Side-chain variants of a minibinder against an acyl-CoA binding protein

A surface that mixes aromatic rings with charged and polar groups poses a double problem: a binder must cover the nonpolar area while compensating any polar group that it separates from water. The site considered here, on acyl-CoA binding protein 3, isoform A, from Cyclorrhapha, is of this kind. The binder has 71 residues and three helices. All structures and outcomes below are computed predictions, and none is an experimental measurement.

Target sequence: MVSFEEATELANKFTKKPTDAEFLEFYGLFKQATVGDVNIEKPGALALKDKAKYEAWSSNKGLSKEAAKEAYVKVYEKYAPKYA

Starting binder sequence: SESLKQLFRIFFRVYNKLEKKISPKLHSAIIDAYFMIMMNGNGKKGGEEEIKRKLRKLIKFLEKLLKEKQQ

Co-folded model of the target and the binder:
């Protein structure tokens, strides 16, 4: 509920940049929470960064937007002690 | 003055109005741009003002696009 909005706002105040894997964990759930199920075609094999983002997003396929928001908040809570 | 919370709410209000009016690829790219703005403003002095500036530019782009789709 309000916690998803707060989590997205507070993550921008992290004192350090998350690792690529941590970033993708946030990214995949953020896309599921906002857009929903993956709605674009799989990127070409040579687009490695786009492919990683696509796979992070598509791995959450089937979660409702509300379930994805809850999961995003839990990811924020997992990393807040390390970065906030 | 504006807060990031206010800008978040404005962004999603305009984004939701565009959902049916633009391609899935553009829809997805807009959310990517928003996320990159929010995640790359991490903790540096002046960073919040830079985030607000980029987010205002993104919102203005969306408002212009929405106006074009309503005509």
């Amino acid at each position: 509920m309000v916690s998803f909005e707060e989590a997205t706002e507070l993550a921008n105040k992290f004192t350090k940049k998350p690792t690529d894997a941590e970033f993708l964990e946030f990214y995949g759930l953020f896309k599921q929470a906002t857009v929903g199920d993956v709605n674009i075609e799989k990127p070409g094999a040579l687009a490695l960064k786009d492919k990683a983002k696509y796979e992070a997003w598509s791995s959450n396929k089937g979660l409702s937007k509300e379930a994805a928001k809850e999961a995003y908040v839990k990811v924020y809570e997992k990393y807040a002690p390390k970065y906030a | 003055s504006e807060s990031l919370k206010q800008l978040f709410r404005i962004f999603f209000r305009v984004y939701n109005k565009l959902e049916k009016k633009i391609s899935p690829k553009l829809h997805s790219a807009i959310i990517d741009a928003y996320f990159m703005i929010m995640m790359n403003g991490n903790g540096k002095k002046g960073g919040e003002e830079e985030i607000k500036r980029k987010l205002r530019k993104l919102i203005k782009f969306l408002e212009k696009l929405l106006k074009e789709k309503q005509q």

Each candidate is made from, and compared with, the current lead, initially the starting design. Changes are always to the binder.

The first candidate changes Phe12 to Tyr in helix 1, where the original ring rests against target Thr34. For this change, predicted binding is steady, and Phe12 stays. The tyrosine only grazes target Thr8 and Phe30. The binder loses contacts with target Glu5 but gains others with Glu9, Val35 and Asn39, which may offset the loss.

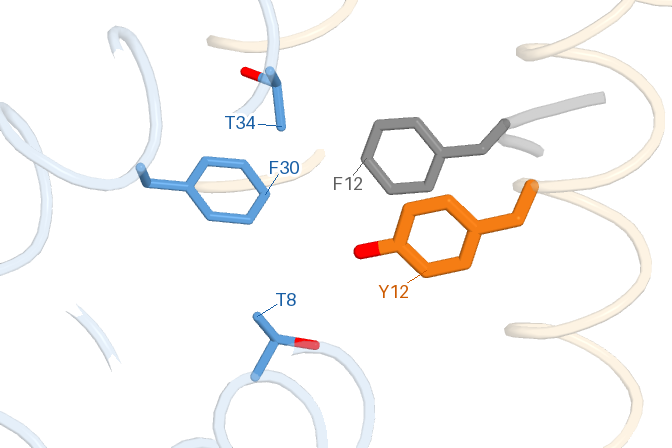
Phe12 to Tyr, with the old side chain in gray, the new one in orange, and target Thr8, Phe30 and Thr34 in blue. Throughout, dashed lines are the polar contacts of just the one model drawn; the discussion ignores those that don't recur across predictions.

The next candidate combines Tyr34 to Arg with Phe35 to Asp in helix 2. Tyr34 lies against target Phe30, and Phe35 sits among target Phe23, Phe26, Tyr27 and Phe30. This binder is predicted to hold the target far more loosely and is set aside. Neither new side chain can be placed reliably. Charged groups probably suit this aromatic patch poorly, although the two effects cannot be separated.

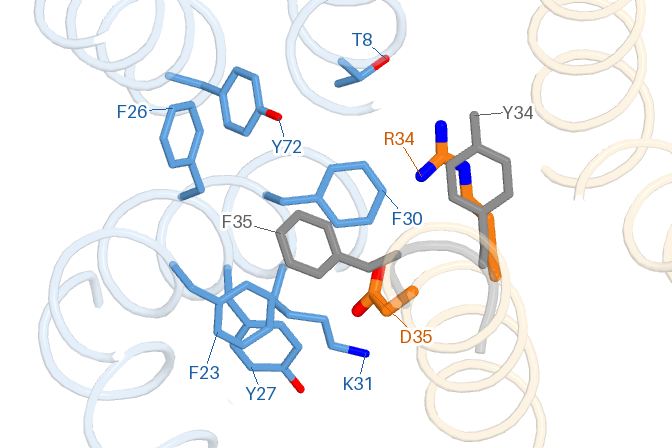
Tyr34 to Arg and Phe35 to Asp, with target Phe23, Phe26, Tyr27 and Phe30.

Another helix 2 pair is Phe35 to Ile, at the same aromatic patch, and Met38 to Gln, where the methionine only brushes target Thr8, Glu9 and Asn12. With this pair, modelled binding suffers, and neither change is kept. Ile35 reaches target Lys31 but loses Phe26, while Gln38 hydrogen bonds to target Asn12. Poorer filling of the patch is plausible, but Gln38 may share responsibility.

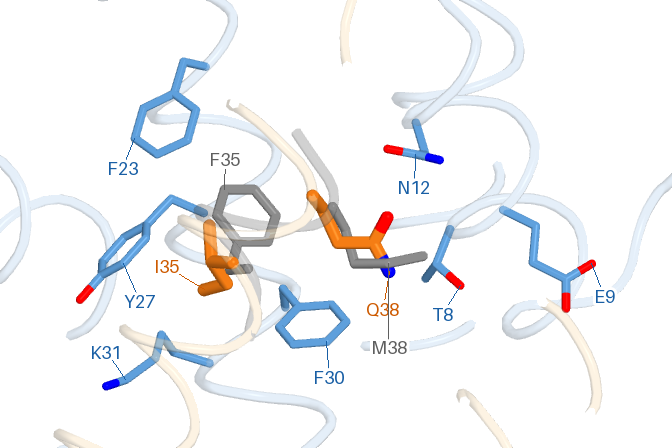
Phe35 to Ile and Met38 to Gln, with target Asn12, Phe23, Tyr27, Phe30 and Lys31.

Phe35 to Leu replaces the ring in that patch with no accompanying change. For this candidate, computed binding is lower, so Phe35 remains. Leucine touches target Tyr27 and Phe30 but no longer Phe23 or Phe26. Hydrophobicity alone thus seems insufficient, and the breadth of a flat ring probably matters.

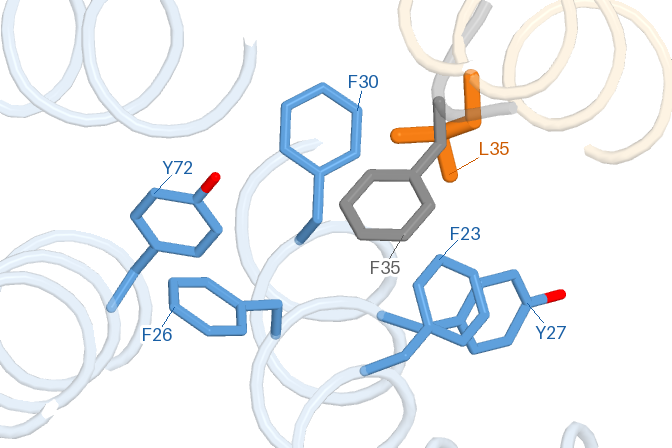
Phe35 to Leu, among target Phe23, Phe26, Tyr27, Phe30 and Tyr72.

Phe35 to Tyr comes together with Ser28 to Val, also in helix 2. The serine hydrogen bonds to target Lys31 and lies against Trp57. The resulting binder is expected to bind more loosely and is dropped. Val28 touches target Ile40 and Trp57 but lacks the bonds to Lys31, while Tyr35 hydrogen bonds to target Tyr72 and loses Phe26. Either loss could account for the decline.

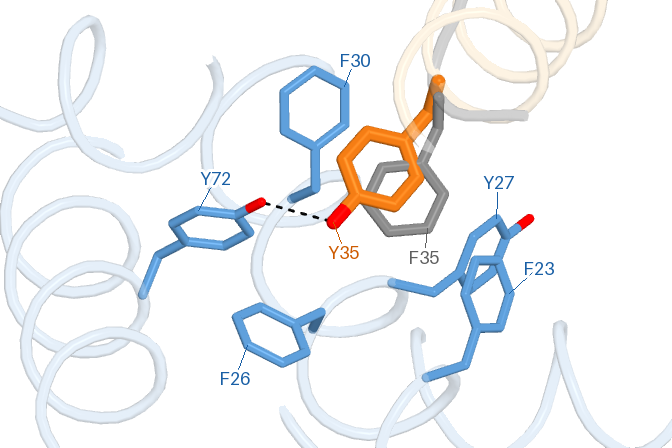
Phe35 to Tyr, with target Phe23, Phe26, Tyr27, Phe30 and Tyr72.

Asn42 to Tyr alters the loop after helix 2, where the asparagine skims target Asn12, Phe14, Lys16 and Lys17. Here predicted binding is essentially unaffected, and the current lead stands. The ring settles against target Lys16, Lys17 and Pro18, but this added contact brings no evident advantage.

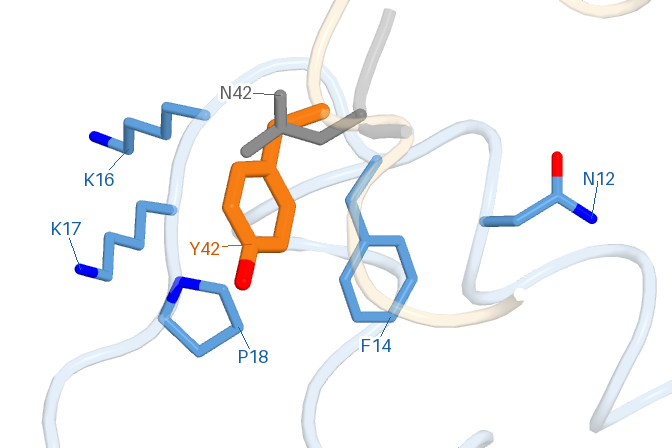
Asn42 to Tyr, beside target Asn12, Phe14, Lys16, Lys17 and Pro18.

Ser28 to Trp returns to the serine beside target Lys31 and Trp57. For this change, computed binding is far lower, and the candidate is discarded. No dependable arrangement emerges for the tryptophan, so crowding of a small polar site by its bulky ring is only an inference.

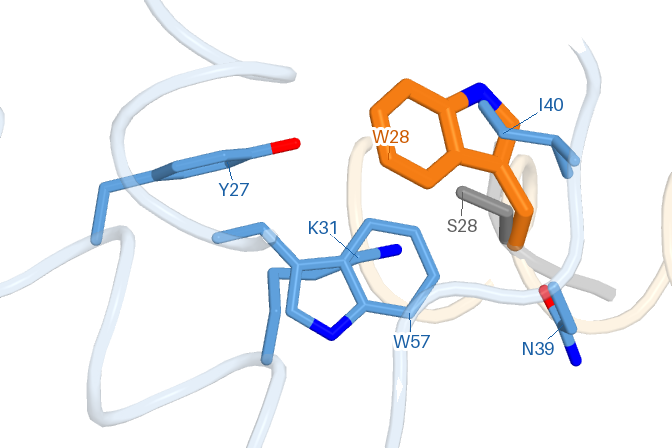
Ser28 to Trp, with target Tyr27, Lys31, Asn39, Ile40 and Trp57.

Ser28 to Asn exchanges the same serine, with its bonds to target Lys31, for an amide. This binder is predicted to hold the target more tightly and becomes the current lead. Asn28 keeps a hydrogen bond to target Lys31 and contact with Trp57, and adds a hydrogen bond to Asn39. The amide appears long enough to link both partners without crowding. In helix 1, binder Phe8 also shifts from target Glu5 to Glu9 and Asn12.

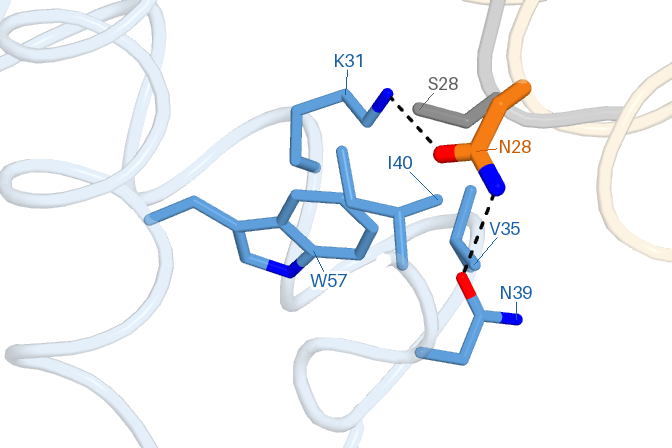
Ser28 to Asn, with target Lys31, Val35, Asn39, Ile40 and Trp57.

Phe8 to Val shortens the helix 1 side chain that now rests on target Glu9 and Asn12. With this change, modelled binding improves, and Val8 is carried forward. Valine touches target Glu5 and Glu9, while binder Leu4 gains contact with target Glu9 and binder Tyr34 with target Thr8. The smaller residue may let its neighbours sit closer to the target helix.

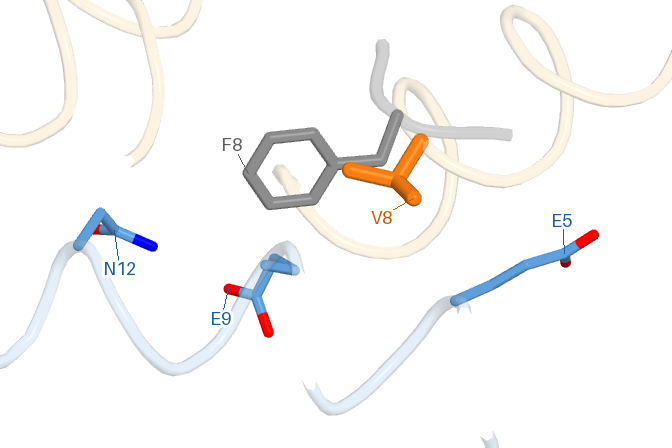
Phe8 to Val, facing target Glu5, Glu9 and Asn12.

Asn28 to Asp places a charge where the amide hydrogen bonds to target Lys31 and Asn39 and touches Val35 and Trp57. For this change, predicted binding is far lower, and Asn28 stays. Aspartate forms a salt bridge with target Lys31 but loses Asn39 and Val35. Its carboxylate cannot donate a hydrogen bond and is costly to strip of water, which the salt bridge probably fails to repay.

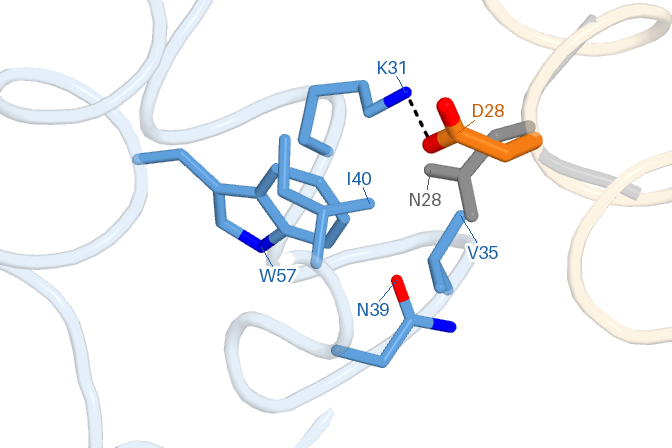
Asn28 to Asp, with target Lys31, Val35, Asn39, Ile40 and Trp57.

Asn42 to Ile in the loop is paired with Ile51 to Ser in helix 3. In the current lead, Asn42 touches target Phe14 and Ile51 touches target Asn12. This binder is expected to bind more tightly, and both changes are retained. Ile42 lies across target Ala11, Asn12, Phe14, Lys16, Lys17 and Pro18, while Ser51 hydrogen bonds to target Asn12. Fuller loop packing and a polar partner for that amide may both contribute, but neither is tested alone.

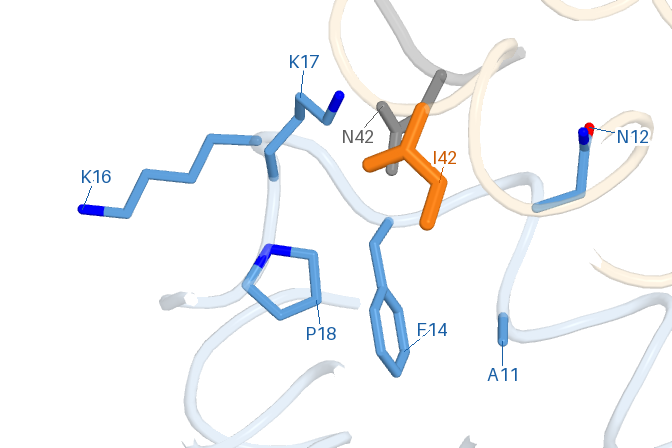
Asn42 to Ile, with target Ala11, Asn12, Phe14, Lys16, Lys17 and Pro18.

Asn28 to Asp now appears with Ile42 to Glu, replacing both the amide that links target Lys31 and Asn39 and the isoleucine along the target loop. With this pair, computed binding suffers, and the current lead stands. Asp28 again pairs with target Lys31 and loses Asn39, while Glu42 trades the isoleucine's packing for a backbone hydrogen bond to target Phe14. Both losses may matter, though the contacts do not clearly explain why the decline is milder than with Asp28 alone.

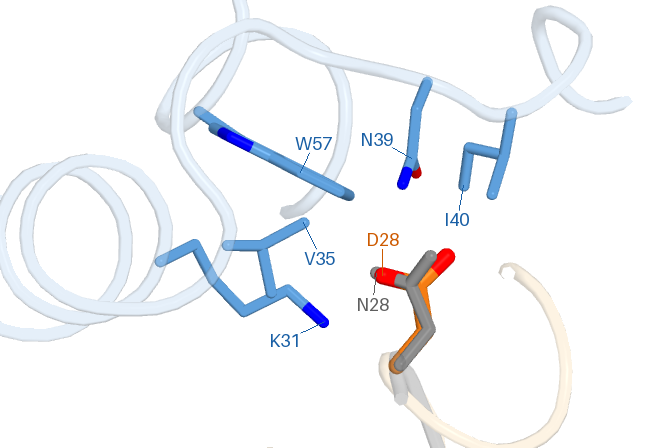
Asn28 to Asp, shown near target Lys31, Val35, Asn39 and Trp57.

Lys5 to Asp reverses the charge of a helix 1 residue that rests against target Glu9. For this change, predicted binding is steady, and Lys5 remains. Aspartate still touches that glutamate despite their like charges, perhaps because surrounding water screens the repulsion.

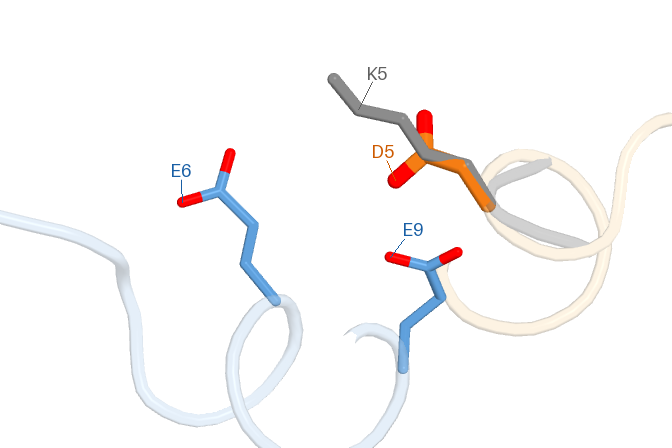
Lys5 to Asp, beside target Glu6 and Glu9.

Ile31 to Ala and Met39 to Trp redistribute bulk along helix 2. Ile31 touches target Phe30, Thr34 and Val35, and Met39 touches target Pro18 and Phe23. This candidate is modelled to bind much like the current lead and is not adopted. Ala31 meets only target Lys31, whereas Trp39 adds target Lys17 and Phe26 to the methionine's partners. A loss at one position may cancel a gain at the other.

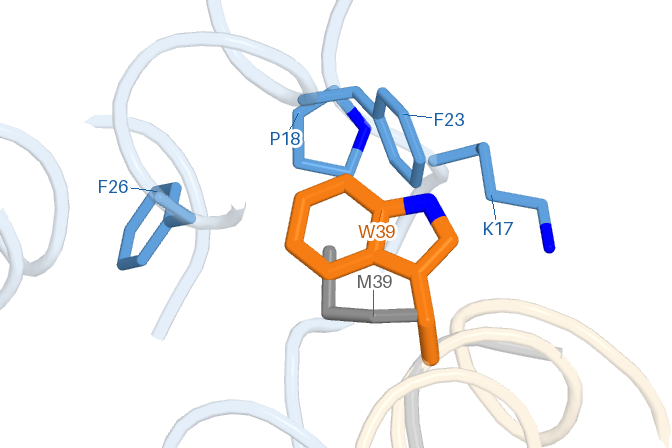
Met39 to Trp, with target Lys17, Pro18, Phe23 and Phe26.

Glu48 to Ile replaces a helix 3 residue that forms a salt bridge with target Lys13. In this case computed binding is essentially unaffected, and Glu48 stays. Isoleucine leans on the same lysine, suggesting that nonpolar contact can substitute for the ion pair or that neither contributes much.

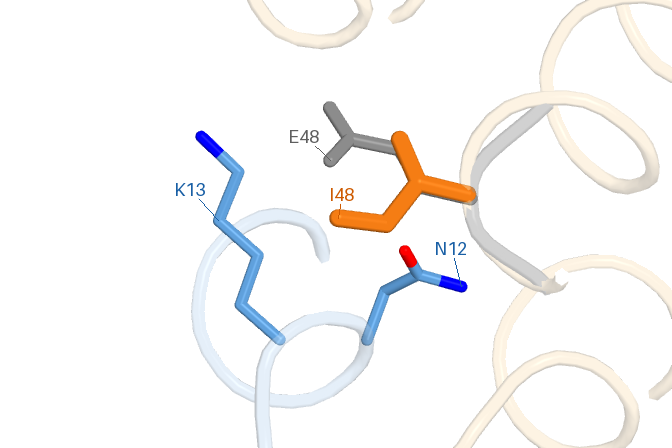
Glu48 to Ile, near target Asn12 and Lys13.

Tyr15 to Gly removes a helix 1 side chain that hydrogen bonds to the backbone of target Thr34. For this change, predicted binding is steady, and the current lead is kept. Glycine makes no lasting contact with the target, so the tyrosine's bond appears dispensable.

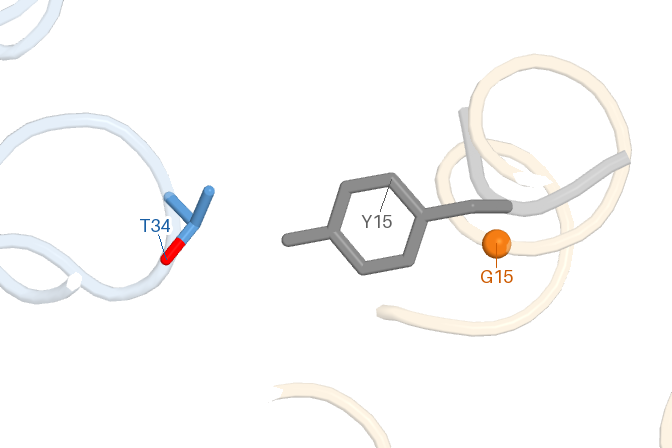
Tyr15 to Gly, beside target Thr34.

The best design overall carries Phe8 to Val, Ser28 to Asn, Asn42 to Ile and Ile51 to Ser. It is predicted to bind far better than the starting design, and its interface is modelled with confidence.

Final binder sequence: SESLKQLVRIFFRVYNKLEKKISPKLHNAIIDAYFMIMMNGIGKKGGEEESKRKLRKLIKFLEKLLKEKQQ

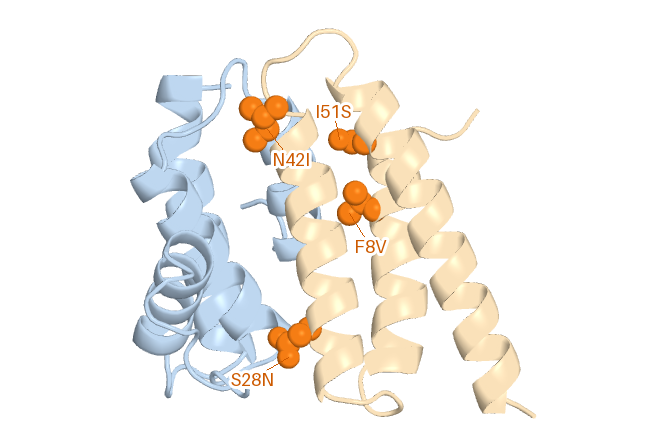
The whole final complex, with the target in pale blue, the binder in pale orange, and side chains that differ from the start as orange spheres.

The predictions favor a binder anchored by helix 2, with phenylalanine at position 35 spanning target Phe23, Phe26, Tyr27 and Phe30, and a compact, neutral amide at position 28 linking target Lys31 and Asn39. Around this core they favor valine over phenylalanine at binder position 8 and, as a pair, isoleucine at 42 against the target loop and serine at 51 beside target Asn12. Binder positions 5, 12, 15 and 48 tolerate the changes examined, as do 31 and 39 when altered together.

The predictions argue against tryptophan or aspartate at binder position 28, against charging 34 and 35 together, and against giving up Phe35, since every candidate lacking it fares worse. Across the series, an added salt bridge or broader contact does not by itself raise predicted binding; what seems to count is a side chain whose size and polarity match its part of the target.